Mutations at the interface of a minibinder with a Prochlorothrix hollandica protein

The binder covered a surface made of several loops and short helical stretches, where exposed backbone and polar side chains lay beside proline, leucine and aromatic residues. This surface belonged to the iron ABC transporter substrate-binding protein of Prochlorothrix hollandica, possibly a single domain of it. All structures and changes in binding described here were computed, not measured.

Target sequence: MPVVRFVSEGQEAQEIQATAGDNLRFKAMESGVDMYKFIDKLMNCGGYGQCGTCVVEVVEGVDNLSPRTPVEDRKLRRKPANYRLACQALVNGSVTVRPKP

Starting binder, 81 residues: GFFERARRYIRIMRRKAGDDPDAQFFVREAEASYELARRRLAETGDEEDPEVMNARRNFEMYAQNFFSLKGLRFEFSFFLR

The predicted pose of the binder on its target:
């Protein structure tokens, strides 16, 4: 089963078990991931990419996420390709992400 | 249910997508999610199978993205959160 590791400077990593096709935002909220108030950003996000606030940097396993969407291309146009919106990223394999509050 | 409604929305999205590559992306991903949900349901016989539920939720996401791109309303609320 895929493992999603959430990492942040100054905090212990948090690992959660995922099922293939899990939406990263939904899974983080379901599992109670709260690094630097990331859960608050997820709760304020509508889940469909309109807000642009659920940003993560993919540290490892970028190819294990679904492709970036046109919404992400627009919202993250000034960011590297390994930045994703958690609400747009589907987990198809193990991945390590860093929330970007 | 979900599958009948989703099929209707896929047909609508295909008609409205035109040659817009961003719209076509969302149509393809929505349809793929629908087909995965249908396949996994047939395999498991369980509407609450995690992969079935994931695929249905993912359909909703891609469809919502499509209609938002077009500036149209999309009222396909399958999940209450």
């Amino acid at each position: 089963m895929p493992v999603v590791r959430f990492v942040s400077e100054g905090q212990e990593a948090q690992e959660i078990q995922a099922t293939a096709g899990d939406n990263l935002r939904f899974k983080a909220m379901e599992s109670g991931v709260d690094m630097y108030k990331f859960i608050d950003k997820l709760m304020n996000c509508g889940g469909y990419g309109q807000c642009g606030t659920c940003v993560v940097e993919v540290v490892e396993g970028v190819d294990n996420l679904s492709p970036r969407t046109p919404v992400e291309d627009r919202k993250l146009r000034r960011k590297p390709a390994n930045y994703r919106l958690a609400c747009q990223a589907l987990v198809n394999g193990s991945v390590t992400v860093r929330p970007k509050p | 249910g979900f599958f009948e409604r989703a099929r209707r929305y896929i047909r609508i999205m295909r008609r409205k997508a035109g040659d817009d590559p961003d719209a076509q992306f969302f149509v393809r991903e929505a349809e793929a999610s629908y087909e995965l949900a249908r396949r996994r349901l047939a395999e498991t016989g369980d509407e609450e199978d995690p992969e079935v539920m994931n695929a249905r939720r993912n359909f909703e996401m891609y469809a919502q993205n499509f209609f938002s791109l077009k500036g149209l309303r999309f009222e396909f609320s399958f999940f209450l959160r």

On helix 2 of the binder, D22, F25 and F26 gathered around target P70, and the phenylalanines also reached target T69. On helix 3, N54, N58, N65 and S68 made hydrogen bonds, while R57, Y62 and Q64 rested against target F26, L90 and Y48, respectively. Below, residues belong to the binder unless labelled as the target's. Each step was compared with the parent sequence, the best design up to that point.

The first step, F to L at position 25 with N to Y at position 54, lowered predicted affinity sharply. In the parent, F25 lay against target T69 and P70, and N54 hydrogen-bonded to target D22 and the backbone of target A20. The variant could not be placed reliably. A tyrosine may have been too bulky to replace the small amide, but the loss of the ring at position 25 could also have been responsible.

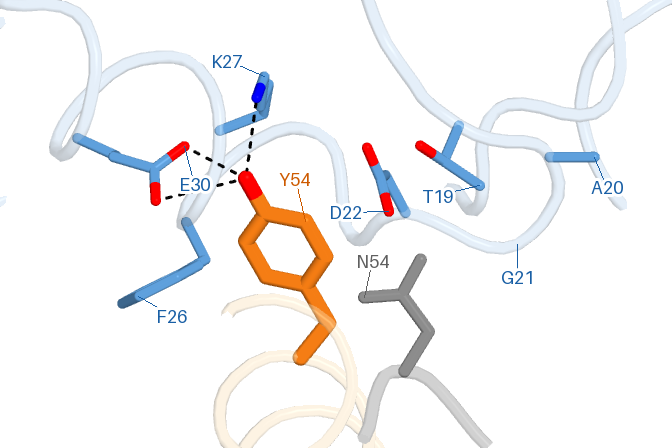
N to Y at position 54, with the old side chain in gray, the new one in orange and target residues, including A20, G21 and D22, in blue. In every panel, a dashed line is a polar contact in that particular model; the text follows the consensus of the predictions, so the two can differ.

Carrying Y to I at position 62 and R to T at position 81, the binder was predicted to bind far worse than the parent sequence. No dependable bound arrangement emerged. R81, in the terminal loop, had made no lasting contact, so suspicion fell on position 62, where a short, branched isoleucine might not cover target L90 as the tyrosine had.

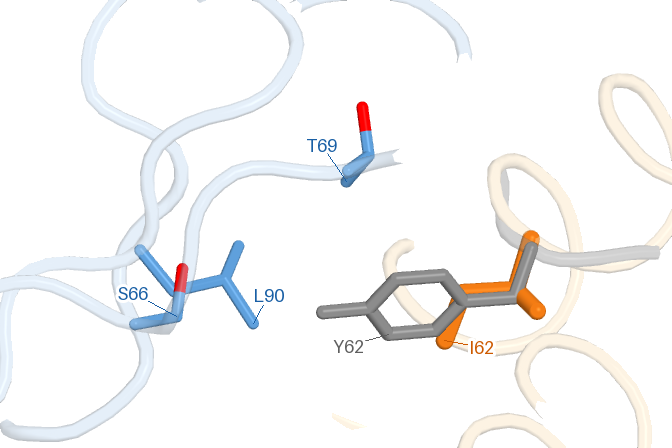
Y to I at position 62, overlaid on the parent's pose near target S66, T69 and L90.

The mutant with F to W at position 25 and S to Q at position 68 looked about level with the parent in predicted binding and was not retained. W25 kept the packing on target T69 and P70, and Q68 kept the hydrogen bond to target Q50 while also resting against it. Binder F26 gained target V71 as Y62 left target L90. Both sites seemed to accept a larger side chain of similar chemistry.

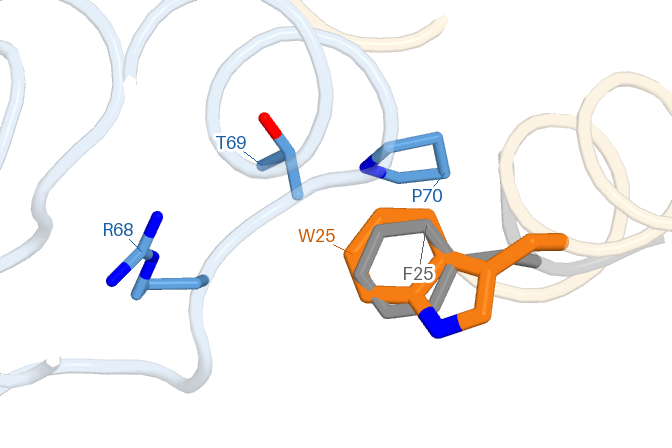
F to W at position 25 beside target R68, T69 and P70.

F to L at position 26 with Q to H at position 64 was predicted to favor complex formation, and the pair entered the parent sequence. L26 touched target P70 but no longer target T69, while H64 took over the contact with target Y48. F25 extended to target P67, and N54 lost its bond to target A20 and its packing on target G21. A histidine ring may suit the target tyrosine, although neither mutation was tested alone.

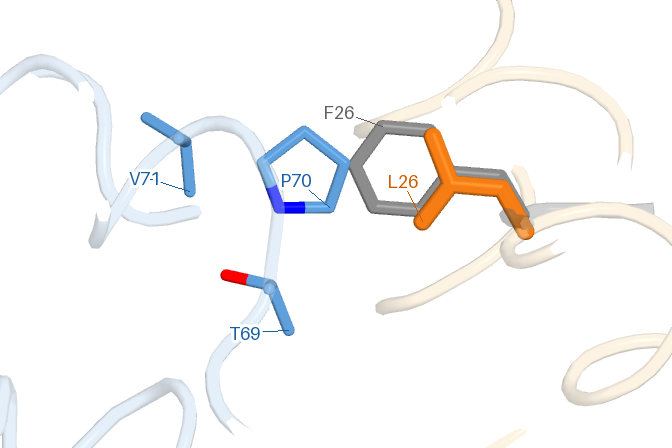
F to L at position 26 beside target T69, P70 and V71.

After L to M at position 26 and R to V at position 57, the binder was expected to hold the target much more loosely. M26 still met target P70, and V57 kept target F26 while adding target N23, but the binder moved. M53 and N54 came against target F26, and F25 lost target P67, T69 and P70. The shorter valine may have drawn helix 3 inward at the expense of helix 2.

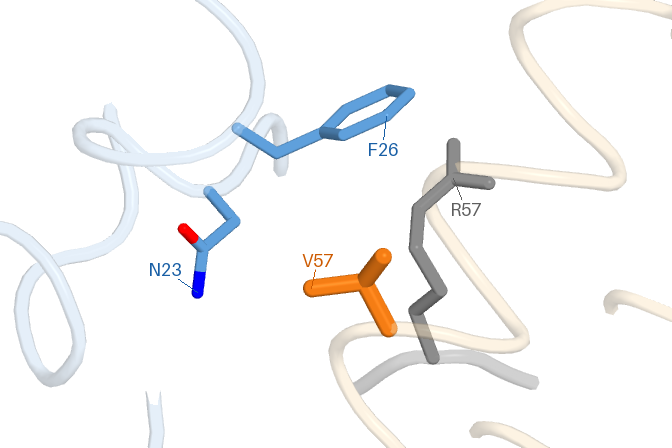
R to V at position 57 beside target N23 and F26.

With F to W at position 25 and N to E at position 54, computed affinity came out far behind the parent's. F25 had spanned target P67, T69 and P70, and N54 had bonded to the backbone of target G21, whereas the variant found no convincing placement. Since tryptophan had been tolerated earlier, glutamate was the likelier cause. It cannot donate a hydrogen bond and would bring negative charge near target D22.

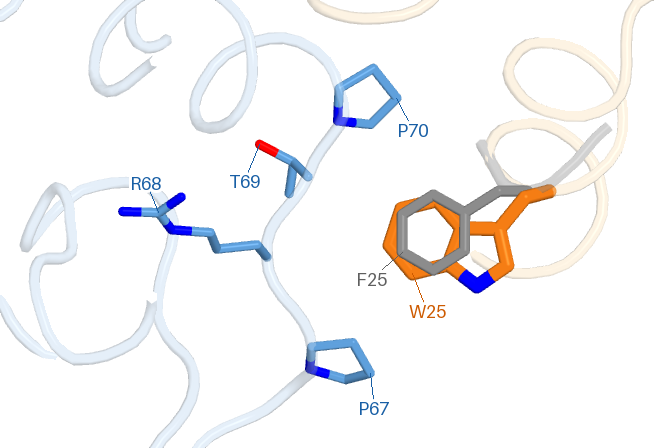
F to W at position 25 beside target P67, T69 and P70.

According to the model, D to N at position 22 with Y to E at position 62 greatly reduced affinity. The old residues had touched target P70 and L90, respectively, and the new complex was too uncertain to assign contacts. Putting a carboxylate beside a nonpolar leucine seemed the harsher of the two changes.

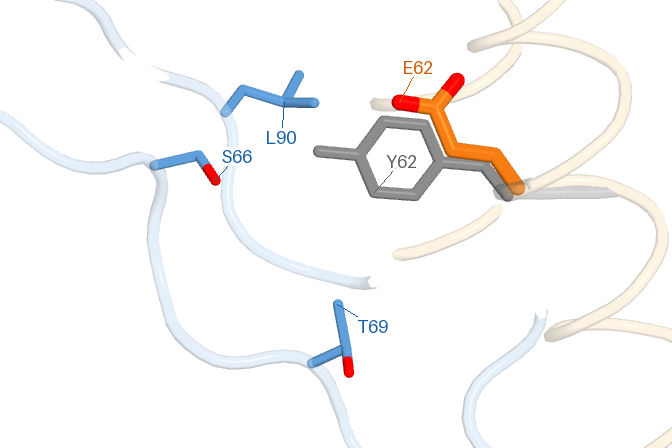
Y to E at position 62, overlaid on the parent's pose near target S66, T69 and L90.

Carrying F to W at position 25, N to Q at position 65 and S to D at position 68, the binder was predicted to bind worse than the parent. W25 retained its predecessor's partners, and Q65 and D68 preserved the hydrogen bonds to target Q88 and Q50. Q65 also reached target V71 and bonded to its backbone, while M61 gained target L90. These contacts did not explain the decline.

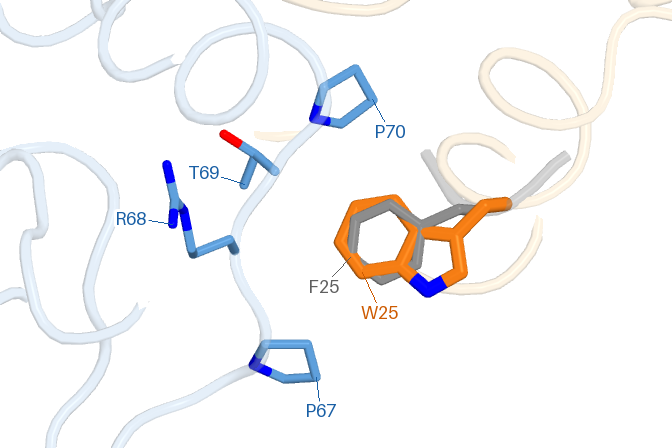
F to W at position 25 with target P67, R68, T69 and P70.

The mutant combining F to A at position 25, L to Q at position 26 and H to S at position 64 looked like a large setback in predicted binding. A25 lost steady contact with the target and Q26 only grazed target P70, although S64 still met target Y48. The bond from S68 to target Q50 also disappeared. New contacts of N65 with target V71 and L69 with target P70 apparently could not replace the nonpolar bulk removed from helix 2.

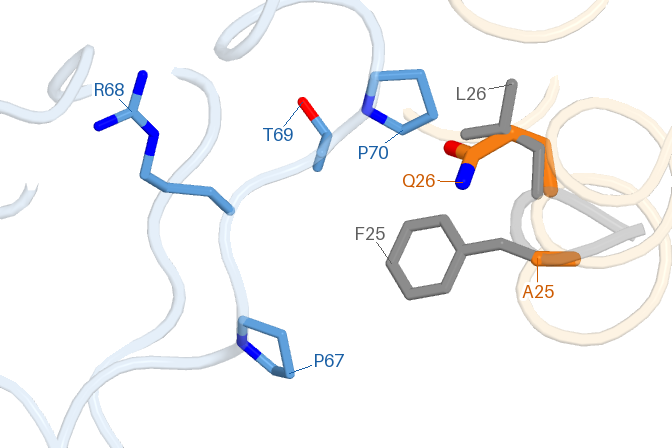
F to A at position 25 and L to Q at position 26 beside target P67, T69 and P70.

M to F at position 61 with H to Q at position 64 strongly disfavored complex formation in the model. In the parent, these helix 3 residues lay against target Q88 and Y48, but the variant had no trustworthy pose. Glutamine at position 64 had supported a defined interface in the starting design, which suggested that the rigid phenylalanine contributed to the loss.

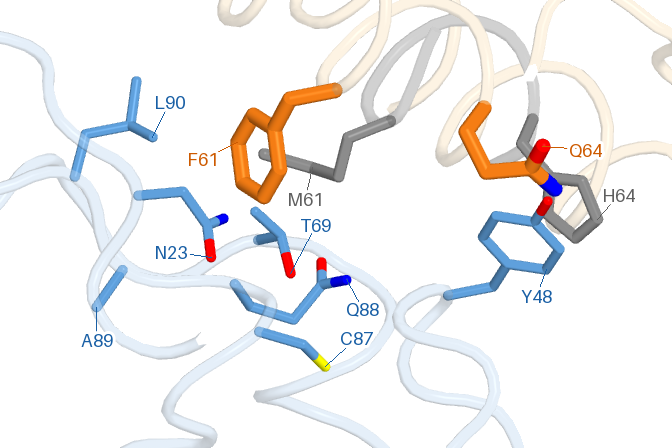
M to F at position 61 and H to Q at position 64 near target Y48, Q88 and L90.

After E to D at position 60, Y to V at position 62 and H to V at position 64, the predicted grip on the target was far looser. E60 had hydrogen-bonded to target Y48, H64 had leaned on the same ring, and Y62 had covered target L90. The variant's position could not be settled. All three replacements shortened the reach of helix 3, and valine is also a comparatively poor helix former.

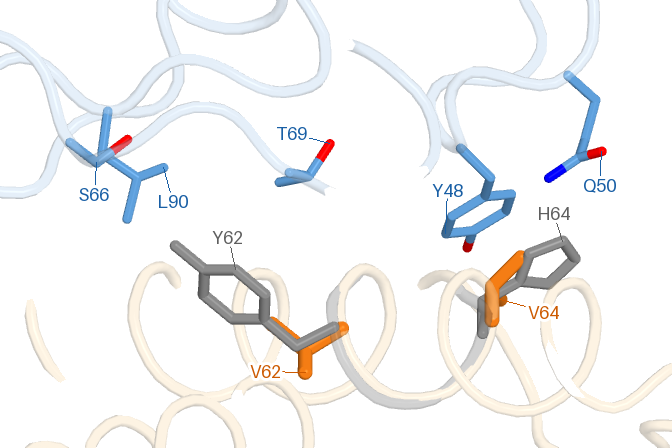
H to V at position 64 and Y to V at position 62, overlaid on the parent's pose near target Y48, Q50 and L90.

With L to Y at position 26 and L to K at position 36, computed affinity came out ahead, and both helix 2 mutations were carried forward. Y26 kept the packing on target P70 and added a hydrogen bond to the backbone of target V71, which a leucine side chain cannot make. N54 regained target A20 and G21, M61 reached target Y48, and F25 left target P67. Position 36 made no stable contact before or after, so the tyrosine was the more plausible, though unproven, source of the gain.

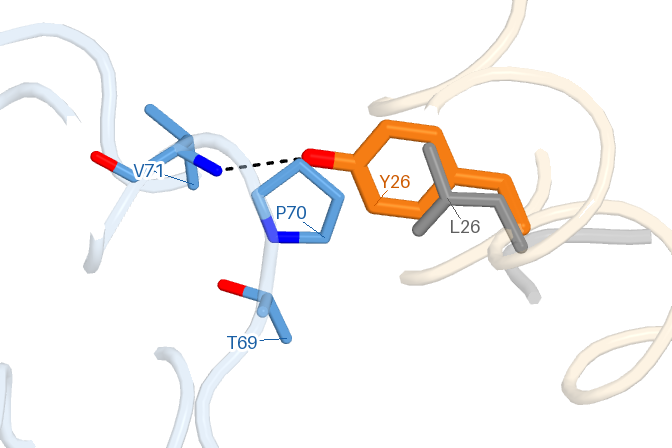
L to Y at position 26 beside target T69, P70 and V71.

Per the model, E to Y at position 29, R to K at position 56 and F to Y at position 67 together raised affinity, and this variant became the parent sequence. E29 on helix 2 had had no consistent partner, whereas Y29 lay against target P67, which F25 also regained. Positions 56 and 67 on helix 3 stayed out of steady contact. Aromatic rings pack well on proline, which may have outweighed M61 leaving target Y48 and S68 losing its bond to target Q50.

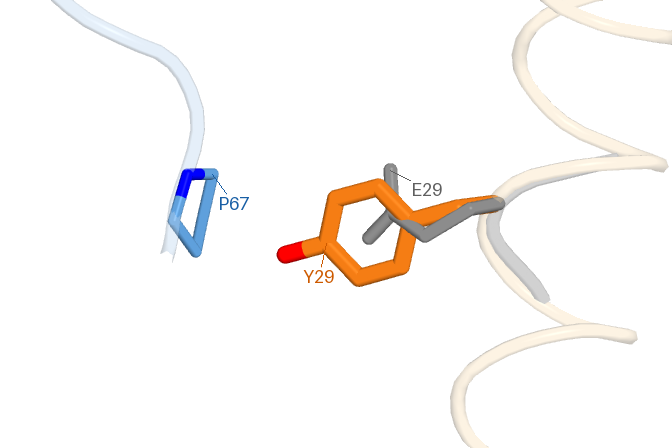
E to Y at position 29 beside target P67.

Carrying Y to F at position 29, E to S at position 51 and R to K at position 57, the binder was predicted to bind much worse. F29 and K57 kept target P67 and F26, respectively, but S51 on helix 3 lost the glutamate's contact with target T19, and N54 let go of target A20, G21 and D22. Release of this loop may have cost more than was recovered by K36 bonding to the backbone of target A20, or by M61 and S68 returning to target Y48 and Q50.

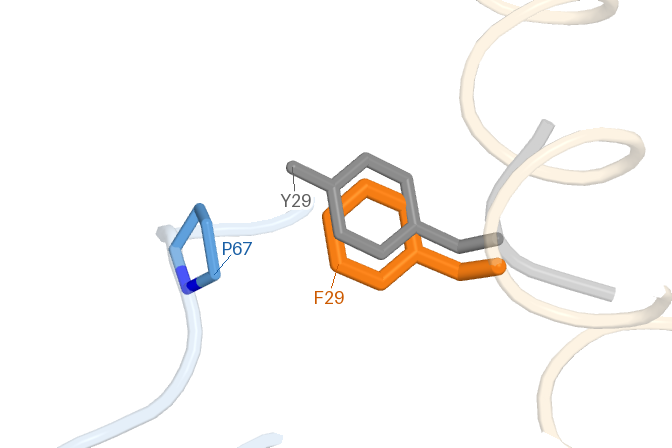
Y to F at position 29 beside target P67.

The mutant with Y to M at position 26 and M to L at position 61 looked far weaker than the parent in the prediction. M26 stayed on target P70 and L61 on target Q88, and N65 gained target V71. Methionine, however, lacked the tyrosine's hydrogen bond to the backbone of target V71, and N54 lost its bond to target A20. These polar losses offered a possible explanation, though the branched leucine may also have mattered.

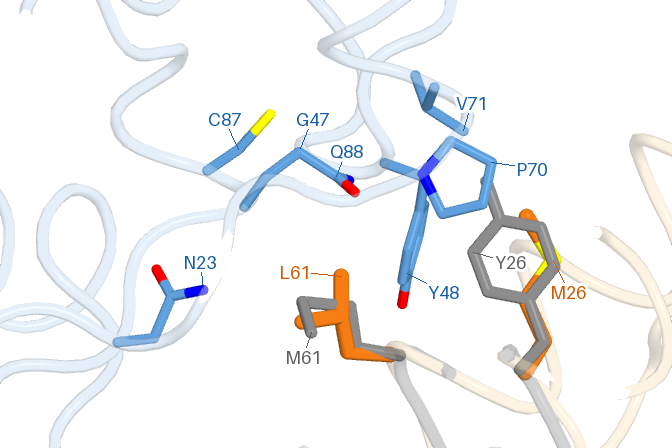
M to L at position 61 and Y to M at position 26 near target P70, V71 and Q88.

Y to Q at position 26 with E to Y at position 51 was computed to disfavor complex formation heavily. Y51 kept the contact with target T19, but Q26 merely brushed target T69, P70 and V71, without the backbone bond. N54 again lost its bond to target A20, while H64 and N65 picked up target Q50 and V71. A flexible polar side chain seemed a poor substitute for a ring on the proline.

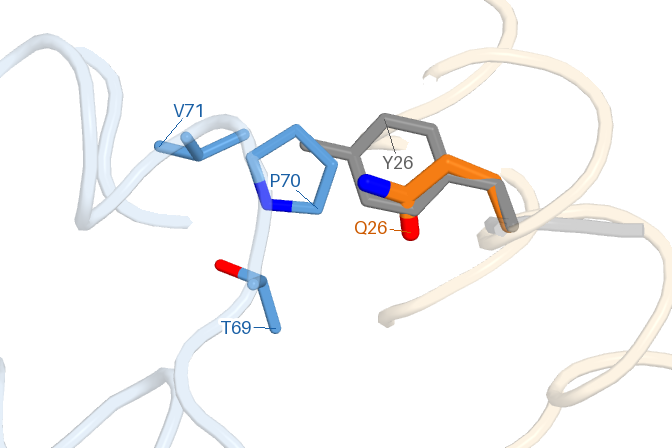
Y to Q at position 26 beside target T69, P70 and V71.

After F to M at position 25 and N to S at position 58, the modelled binder held on far more loosely. M25 kept only target T69, losing the flanking prolines. N58 had bonded to the backbone of target G21 and rested on target L90, whereas S58 only skimmed target N23, F26 and L90. The binder shifted, with Y29 moving onto target S66 and bonding to the backbone of target P67, and N54 leaving target A20 and G21. Both helices appeared to have lost an anchor.

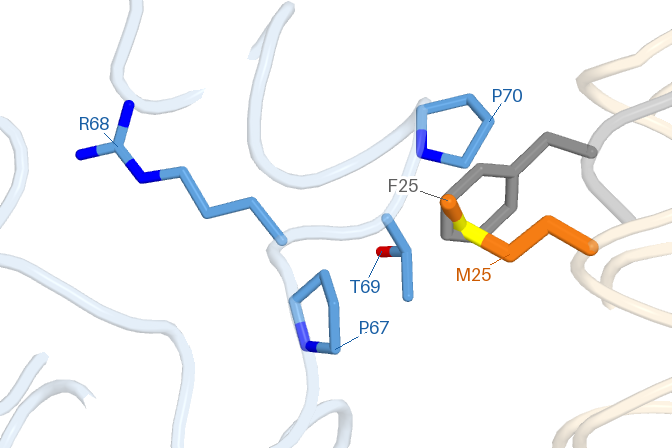
F to M at position 25 beside target P67, T69 and P70.

With N to I at position 58 and M to F at position 61, predicted affinity fell far behind the parent's. I58 touched target G21 and L90 but could not make the asparagine's backbone bond, and F61 added target L90 to its contact with target Q88. Y26 and N54 lost their bonds to target V71 and D22, while H64 and S68 gained bonds to target Y48 and Q50. Added nonpolar bulk apparently did not make up for the disturbed polar contacts.

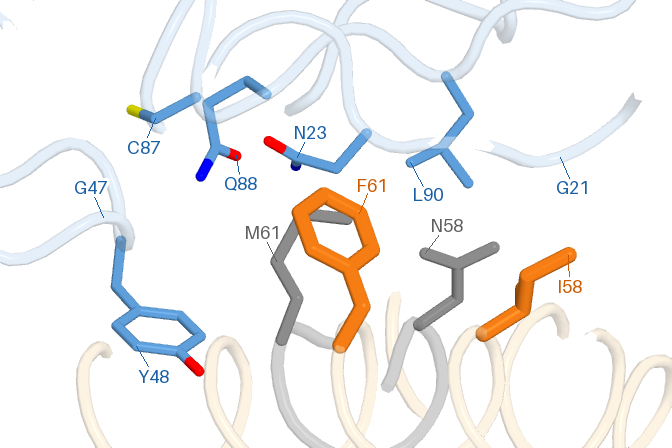
M to F at position 61 and N to I at position 58 near target G21, Q88 and L90.

The best design came from the thirteenth step. It carried Y26, Y29, K36, K56, H64 and Y67, had a confidently modelled interface, and was predicted to bind far better than the starting binder.

Final binder: GFFERARRYIRIMRRKAGDDPDAQFYVRYAEASYEKARRRLAETGDEEDPEVMNAKRNFEMYAHNFYSLKGLRFEFSFFLR

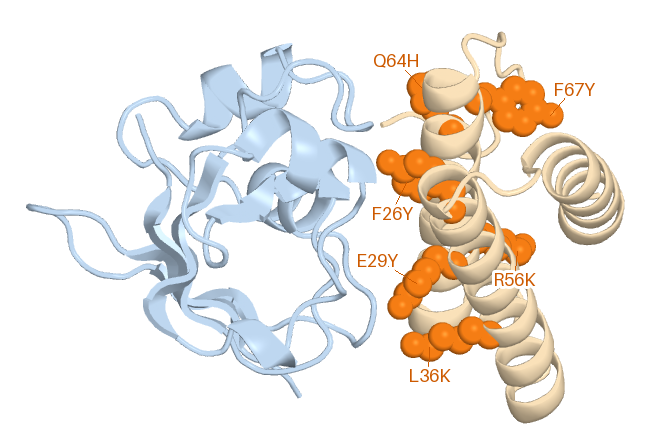
The final complex, with the target in pale blue, the binder in pale orange and side chains that differ from the start as orange spheres.

Because mutations always came in groups, preferences at single positions remained inferences. On helix 2, the predictions favored aromatic rings over the target's prolines: F25 across target P67, T69 and P70, Y29 on target P67, and Y26 on target P70 with a hydrogen bond to the backbone of target V71. On helix 3, they favored small amides at N54 and N58 for the target loop from A20 to D22, and at N65 for target Q88. Around these, they favored E51 on target T19, the long R57 on target F26, a flexible M61 on target Q88, and rings at Y62 and H64 against target L90 and Y48. The bond from position 68 to target Q50 appeared dispensable. The predictions argued against nonaromatic residues at positions 25 and 62, methionine or glutamine at position 26, phenylalanine or leucine at position 61, and the replacement of N54, R57 or N58.